# Substitutions in a minibinder against a DUF6968 domain-containing protein

The target is a DUF6968 domain-containing protein from Oxalobacteraceae.

Target sequence: MKIENPTIIATEEIIWLREDGDEILIQANVGKPYEQVGAWACPAALIGVDGRYPDIVGGSSMQALHLAIRLIRQRLEHLIDAGEVLLYRNDRNCRWDLDSLNTSFGLG

Starting binder sequence: QEEFEEEYERELREEEIFRFIEEVSDRYPEVFKKAGYKSARSVFDFLMEYFGSTASPEELKEYAREYIIRLLERSEEMREQ

Here is the predicted structure of the unmutated complex.
């Protein structure tokens, strides 16, 4: 279900500003897809929110990768829809919104 | 006939997972909100969408339980600040 020591191939860092002023560094990580018997799996994690997920299964490496990214986008969308404040790490005056999620993670 | 029985078994499995999530929501009303979910339904829908078809019934229940426990632990850490 979870491959040991996945090779991370992409990362996005996001600042989650809590109501009390605390900042949580979110790390959205996607690992290298790998082959299973009759399927492909892709490591995915949202450190600071859900941690590491079970590896995401797809019928091809492309599909597994796509589903992993879609999962991450959807969780970040949940936070935004719930009213949570997500900031760019390199610009605390700039907030993530659905448009920036689409730009960085694709449409959901 | 076999397809109907498998669908019924799947529905029973999913109902058990939803009831667990709902019980946690009732007992710890802020846990899911702190994790960015609007409701117990939202948590359930997320888990089923990504893990509901790729895990055995027992594996799905175990992961769902582990996930919810992690949300509870995270909520307690934030509250103690």
């Amino acid at each position: 279900m979870k491959i040991e020591n996945p090779t991370i191939i992409a990362t996005e860092e996001i600042i989650w500003l809590r109501e009390d002023g605390d900042e949580i560094l979110i790390q959205a990580n996607v690992g290298k897809p790998y082959e299973q018997v009759g399927a492909w799996a892709c490591p995915a994690a949202l450190i600071g929110v859900d941690g590491r997920y079970p590896d995401i299964v797809g019928g091809s490496s492309m599909q597994a990768l796509h589903l992993a990214i879609r999962l991450i986008r959807q969780r970040l969308e949940h936070l935004i829809d719930a009213g949570e404040v997500l900031l760019y790490r390199n610009d605390r005056n700039c907030r993530w919104d659905l448009d920036s999620l689409n730009t960085s993670f694709g449409l959901g | 006939q076999e397809e109907f029985e498998e669908e019924y078994e799947r529905e029973l499995r999913e109902e058990e997972i939803f009831r667990f999530i709902e019980e946690v929501s009732d007992r710890y009303p802020e846990v899911f909100k702190k994790a960015g979910y609007k409701s117990a339904r939202s948590v359930f829908d997320f888990l089923m969408e990504y893990f509901g078809s790729t895990a055995s019934p027992e594996e799905l229940k175990e992961y769902a339980r582990e996930y919810i426990i992690r949300l509870l632990e995270r909520s307690e850490e934030m509250r103690e600040q």

All structures and binding outcomes here come from computation, not experiment.

1. What F51Y, T54G and K38H do together is reduce predicted binding. In the binder, Phe51 rests against target Tyr53, Pro54 and Ile56. Tyrosine adds a hydrogen bond to the Pro54 backbone and reaches target Leu71, but leaves Tyr53. Gly54 gives up threonine's contact with target Val57, and His38 finds no steady partner. The lost packing may outweigh the gains, and the starting design remains the running best.

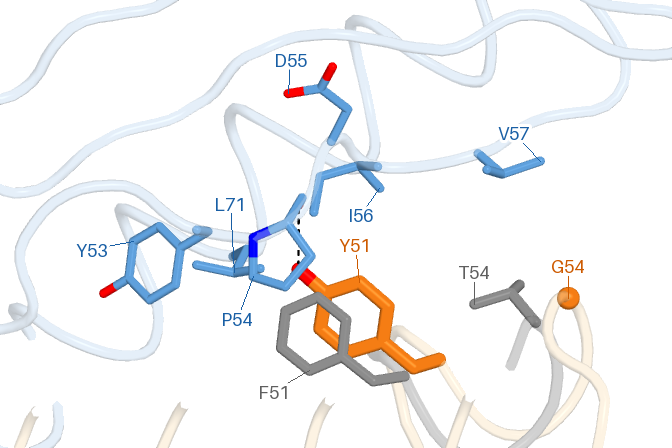
F51Y and T54G near target Tyr53, Pro54, Ile56 and Val57, with old side chains gray, new ones orange and target residues blue. Dashes in these pictures mark polar contacts in a single prediction; the description keeps to bonds found in a majority of the models.

2. Basically, G36F with L71N pushes predicted binding sharply downward. The mutant cannot be placed reliably on the target. Binder Gly36 sits in a loop that grazes target Arg75, His78, Leu79 and Ala82, where a rigid ring may not fit. Binder Leu71 only brushes target Asp50, though a polar replacement could unsettle helix 4.

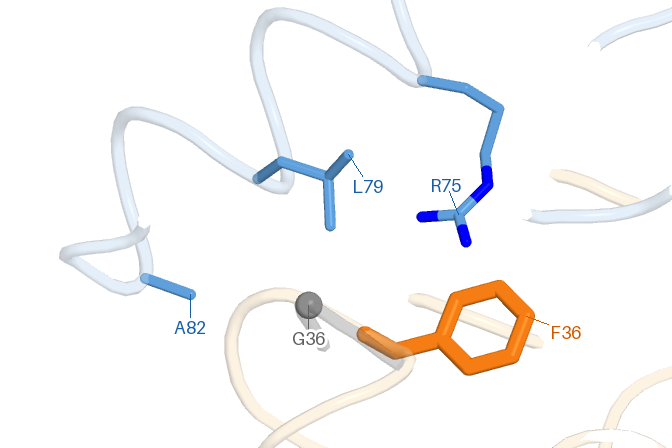
G36F beside target Arg75, Leu79 and Ala82.

3. The predicted outcome of K33Y with Y37G is a large loss of binding to the target. No dependable complex emerges. Binder Lys33, in helix 2, has no steady contact to lose, whereas loop residue Tyr37 hydrogen-bonds to target Arg75 and lies against both Arg75 and His78. Removing that ring is the likelier cause.

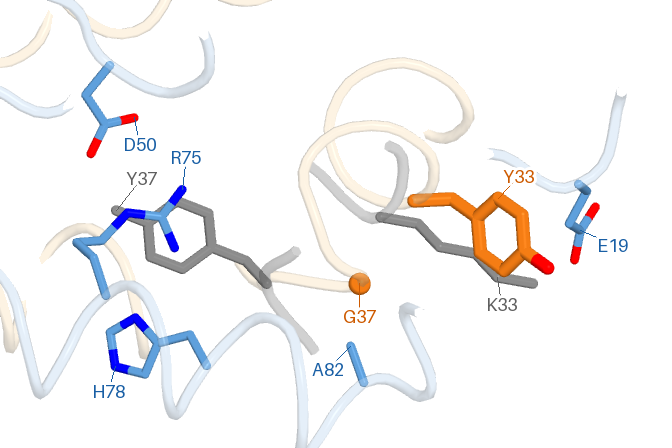
Y37G and K33Y laid onto the earlier design's pose, with target Glu19, Arg75 and His78.

4. Modelled binding after Y37R and F46M is far worse than that of the running best. The binder's placement becomes uncertain. Its Phe46, in helix 3, normally nestles among target Tyr53, Leu71, Arg75 and His78, and flexible methionine may fill that site less well. Arginine at binder position 37 could also repel target Arg75.

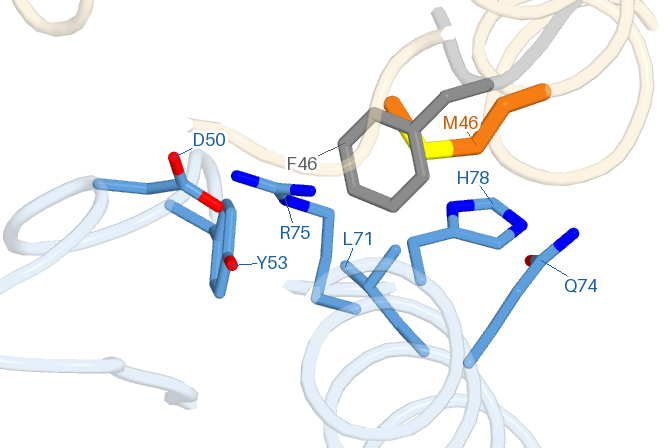
F46M among target Tyr53, Leu71, Arg75 and His78.

5. What Y37I, E49D and Y63K do is greatly reduce predicted binding. With no reliable complex, only the old contacts offer clues. The binder loses the Tyr37 ring from target Arg75 and His78, and the Tyr63 ring of helix 4 from target Pro54. Its Glu49, which forms a salt bridge with target Arg70 and a hydrogen bond with Gln74, is shortened. Any of these could contribute.

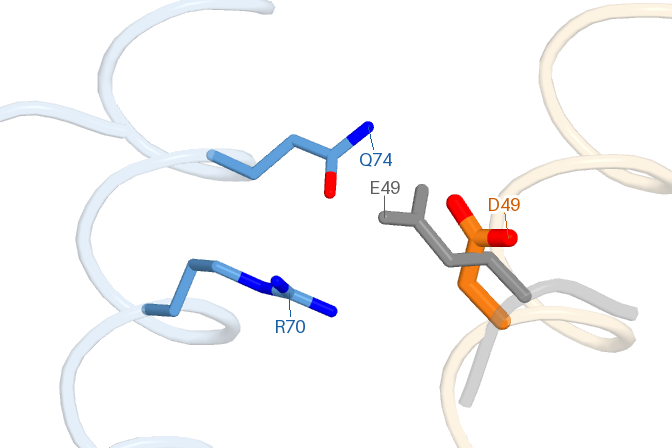
E49D laid onto the earlier design's pose, with target Arg70 and Gln74.

6. Together, K33R, S42Q and S53N push predicted binding upward. None of the old binder residues has a steady target contact. Arg33 now forms a salt bridge with target Glu19, and Gln42 in helix 3 leans on target His78, while loop residue Asn53 stays unengaged. Longer reach at positions 33 and 42 plausibly explains the gain. All three substitutions are carried into the new running best.

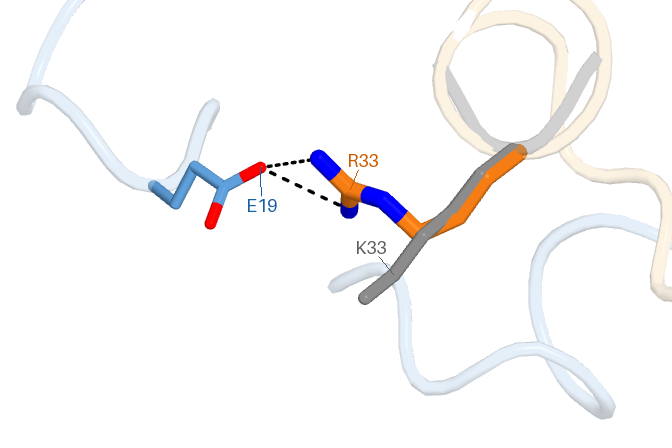
K33R beside target Glu19.

7. The computed outcome of Y37Q, Q42N and L71I is a large loss of binding. The mutant has no trustworthy placement. Binder Tyr37 and Gln42 both cover target His78, so removing the ring and shortening the amide may expose that patch. Binder position 71 hardly meets the target, although isoleucine generally suits a helix less well than leucine.

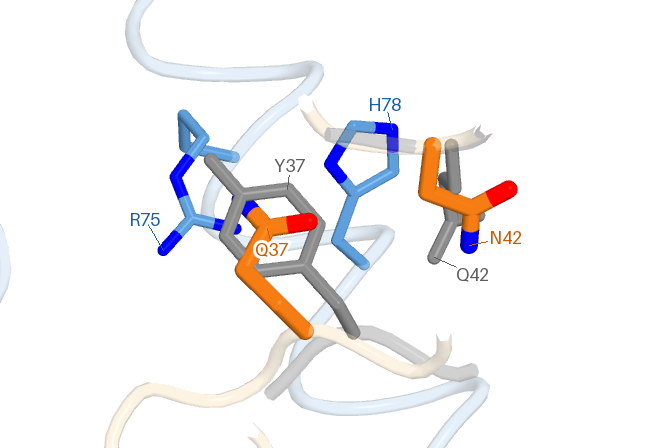
Y37Q and Q42N beside target Arg75 and His78.

8. Predicted binding after E49D and Y67G is far weaker than that of the running best. Binder Asp49 keeps its charge but seems too short, losing the salt bridge to target Arg70 and only grazing Gln74. Gly67 removes tyrosine's hydrogen bond and packing with target Asp50, and may loosen helix 4. Elsewhere, binder Phe46 and Phe51 leave target Tyr53, and binder Tyr37 leaves target His78.

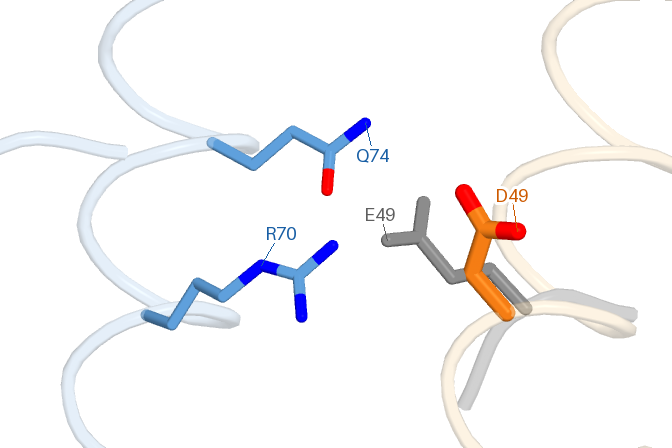
E49D beside target Arg70 and Gln74.

9. What K38N and M78Q do, basically, is leave predicted binding as it was. Binder Lys38 touches target Asp81 and hydrogen-bonds to its backbone, whereas Asn38 rests on target Ala82. In helix 4, Gln78 replaces methionine's packing against target Arg18 with a hydrogen bond. These look like even trades, and neither is kept.

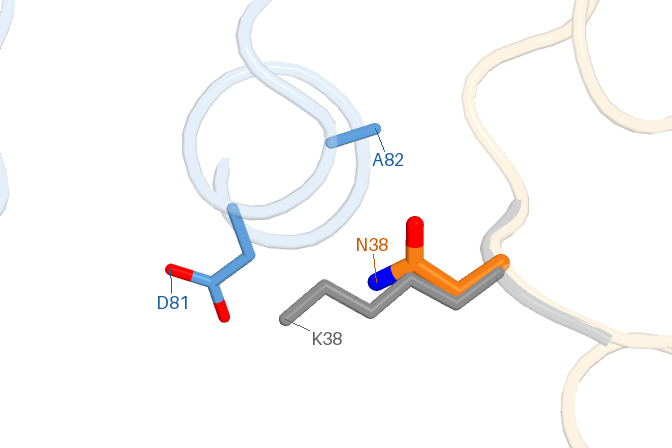
K38N beside target Asp81 and Ala82.

10. Together, R33S, K38H and Y50D push predicted binding steeply downward. No convincing complex forms. Binder Tyr50, in helix 3, lies against target Arg70 and Leu71 and hydrogen-bonds to Arg70 and Gln74. Aspartate could attract the arginine, but probably lacks the reach and nonpolar surface for this site. The binder also gives up the side chains that engage target Glu19 and Asp81.

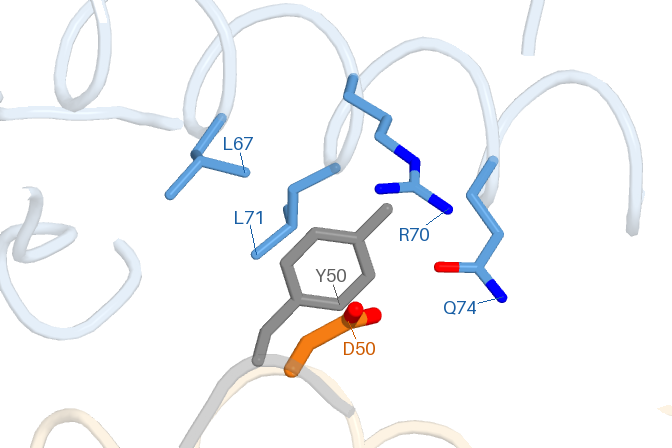
Y50D among target Leu67, Arg70, Leu71 and Gln74.

11. The expected outcome of G36K, R74N and Q81R is a loss of binding to the target. Binder Lys36 gains packing with target Trp16, Leu79 and Ala82 and a salt bridge with Glu84, but approaches the target's positive Arg18. Binder Asn74 drops the hydrogen bond to the target Gly48 backbone, Arg81 has no steady partner, and Arg33 parts from target Glu19. Repulsion and lost bonds may outweigh the new contacts.

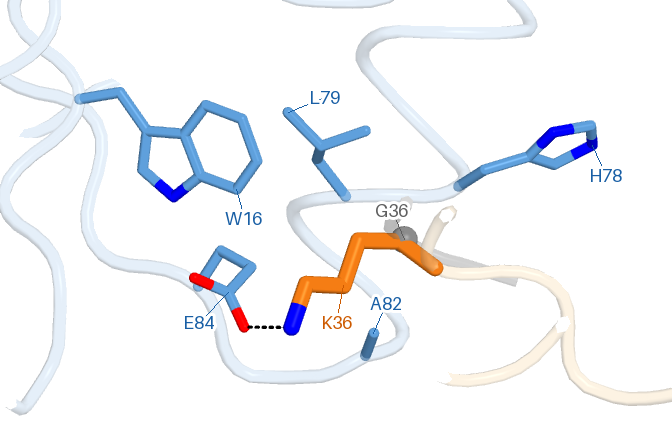
G36K among target Trp16, Leu79, Ala82 and Glu84.

12. Computed binding after Y37F, Y50M and R74H is much worse than that of the running best. Binder Phe37 still covers target Arg75 and His78, and Met50 meets target Tyr53 and Leu71, but the tyrosines' hydrogen bonds are gone. Binder His74 misses target Gly48, and binder Phe51 slips from target Tyr53 and Ile56. This suggests that nonpolar packing alone is not enough across these positions.

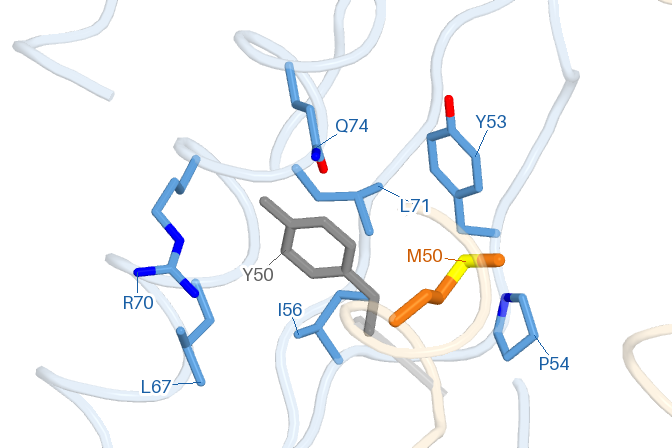
Y50M among target Tyr53, Arg70, Leu71 and Gln74.

13. What Y37W, Q42L and T54V do is leave modelled binding about where it was. Binder Trp37 covers target Arg75 and His78 without tyrosine's hydrogen bond, Leu42 stays on target His78, and Val54 stays on target Val57. Some packing elsewhere is lost. The result suggests that a ring matters more than a hydroxyl at position 37. The running best is unchanged.

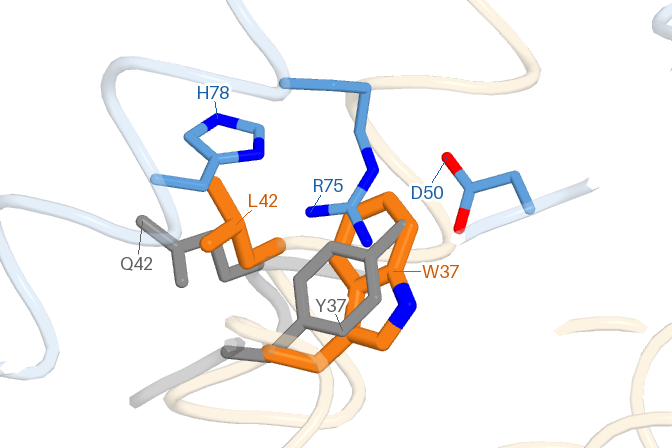
Y37W and Q42L near target Asp50, Arg75 and His78.

14. Basically, M78D with Q81R moves predicted binding neither up nor down. Binder Asp78 swaps methionine's packing for a salt bridge with target Arg18, and the terminal Arg81 pairs with target Asp22, which glutamine only skims. Such pairs may barely repay the cost of drawing charges out of water. The mutant is not carried forward.

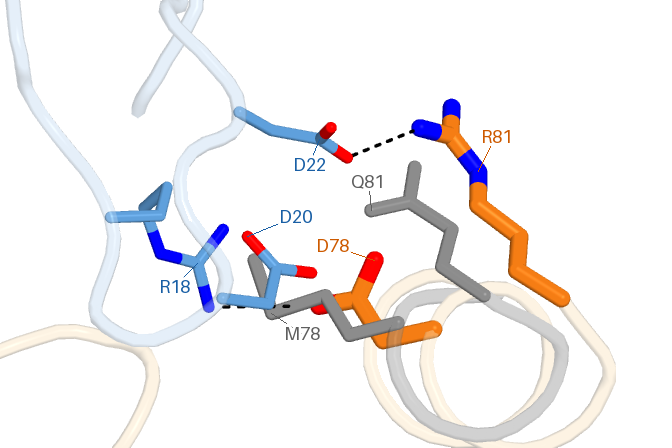
M78D and Q81R near target Arg18, Asp20 and Asp22.

15. The predicted outcome of R74K, M78E and Q81R is a gain in binding to the target. Binder Lys74 preserves the hydrogen bond to the target Gly48 backbone. Glu78 forms a salt bridge with target Arg18, despite the like charge of nearby Asp20, and binder Arg81 pairs with target Asp22. Mutant 14 has the same pairings, so the difference may lie in glutamate's length, in Lys74 or in both. This becomes the running best.

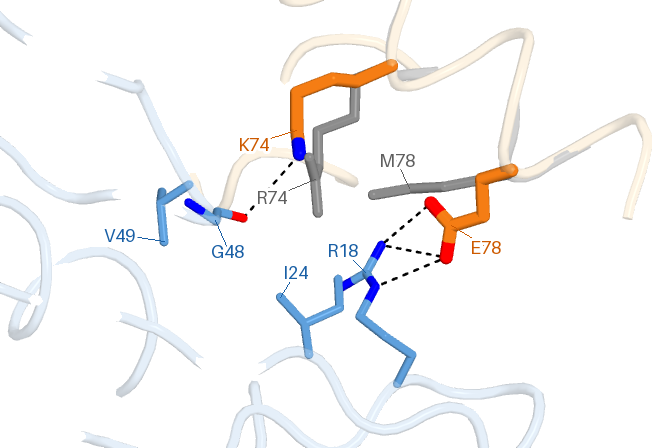
R74K and M78E near target Arg18, Gly48 and Val49.

16. Predicted binding after K38R, F51L and R70W is worse than that of the running best. Binder Leu51 keeps target Pro54 but loses Tyr53, Ile56 and Leu71, and its neighbours Glu49 and Tyr50 lose hydrogen bonds, so leucine probably underfills the site. Binder Arg38 and Trp70 offer only packing, where their predecessors hydrogen-bond to the target backbone at Asp81 and Asp50, respectively.

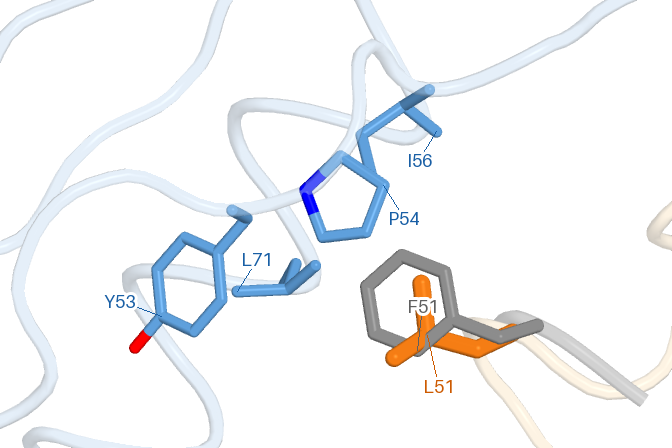
F51L among target Tyr53, Pro54, Ile56 and Leu71.

17. What K34R and A55L do, basically, is boost predicted binding. In the binder's loop, Leu55 reaches target Pro54, adding a nonpolar contact where alanine has no steady one. Position 34 in helix 2 hydrogen-bonds to target Arg18 through its backbone with either side chain. Leucine is thus the more visible explanation, though it is not tested alone. Both substitutions enter the running best.

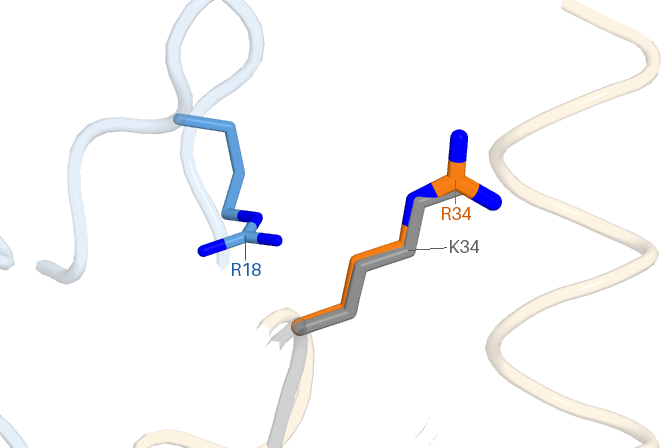
K34R beside target Arg18.

18. Together, F51I, Y67E and R70D push computed binding far downward. Binder Ile51, like leucine before it, touches only target Pro54. In helix 4, Glu67 and Asp70 lose the hydrogen bonds to target Asp50, and their negative charges probably repel it. Binder Glu49 and Tyr50 also lose hydrogen bonds, to target Gln74 and Arg70 respectively.

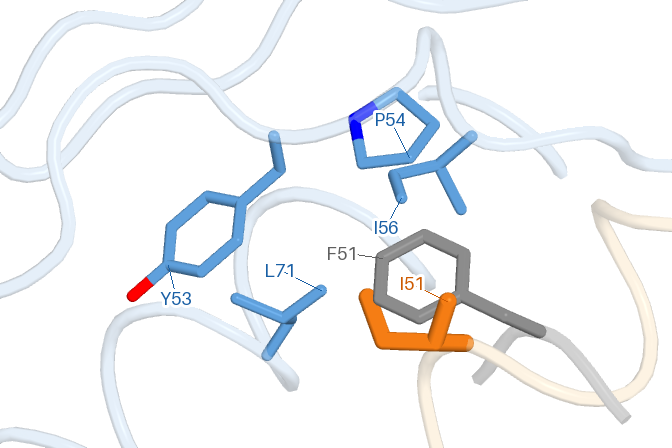
F51I among target Tyr53, Pro54, Ile56 and Leu71.

19. The modelled outcome of F46L, Y50I and L71G is a large loss of binding. Binder Leu46 and Ile50 still lie against the target helix, but Leu46 misses target Tyr53 and Ile50 cannot supply tyrosine's hydrogen bonds. Binder Gly71 loses light contact with target Val49 and Asp50 and may weaken helix 4. Binder Phe51 also leaves target Tyr53, and Leu55 leaves target Pro54, suggesting a poorer fit overall.

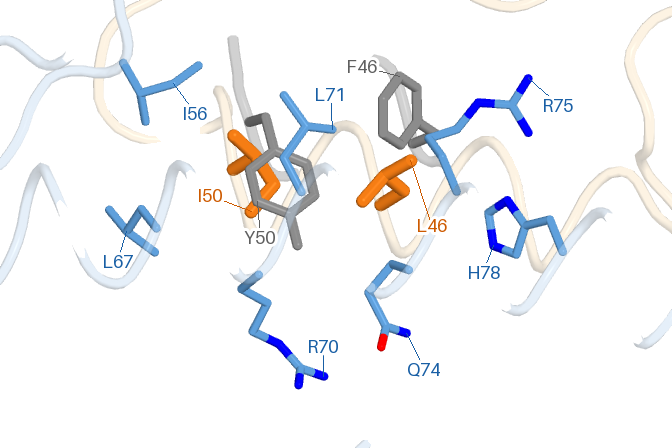
F46L and Y50I near target Ile56, Arg70, Leu71, Gln74, Arg75 and His78.

The best design overall is mutant 17, which carries K33R, K34R, S42Q, S53N, A55L, R74K, M78E and Q81R. Its predicted binding is far better than that of the starting design, and its interface is modelled with confidence.

Final binder sequence: QEEFEEEYERELREEEIFRFIEEVSDRYPEVFRRAGYKSARQVFDFLMEYFGNTLSPEELKEYAREYIIRLLEKSEEERER

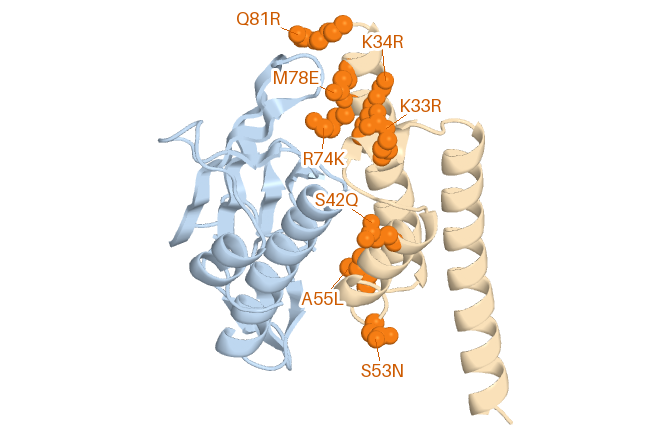
The final complex, with the target pale blue, the binder pale orange and side chains that differ from the start as orange spheres.

Against this target, the predictions favor an aromatic core at binder positions 37, 46, 50 and 51. Position 37 needs a ring over target Arg75 and His78, with tryptophan tolerated in place of tyrosine. Phe46 and Phe51 cover the surface around target Tyr53 and Leu71, while binder Tyr50 and the long acid Glu49 hold target Arg70 and Gln74. Binder Tyr67 and Arg70 supply hydrogen bonds to target Asp50.

Around that core, the predictions favor side chains with reach: Arg33 toward target Glu19, Gln42 on target His78, Leu55 on target Pro54, lysine or arginine at 74 toward target Gly48, and Glu78 toward target Arg18. Binder Arg81 is less certain, since its salt bridge is not among the final contacts. Every mutant combines substitutions, so these individual preferences are inferences. The predictions disfavor non-aromatic replacements in the core, a shorter acid at 49, acids facing target Asp50, shorter side chains at 74 and glycine within helix 4.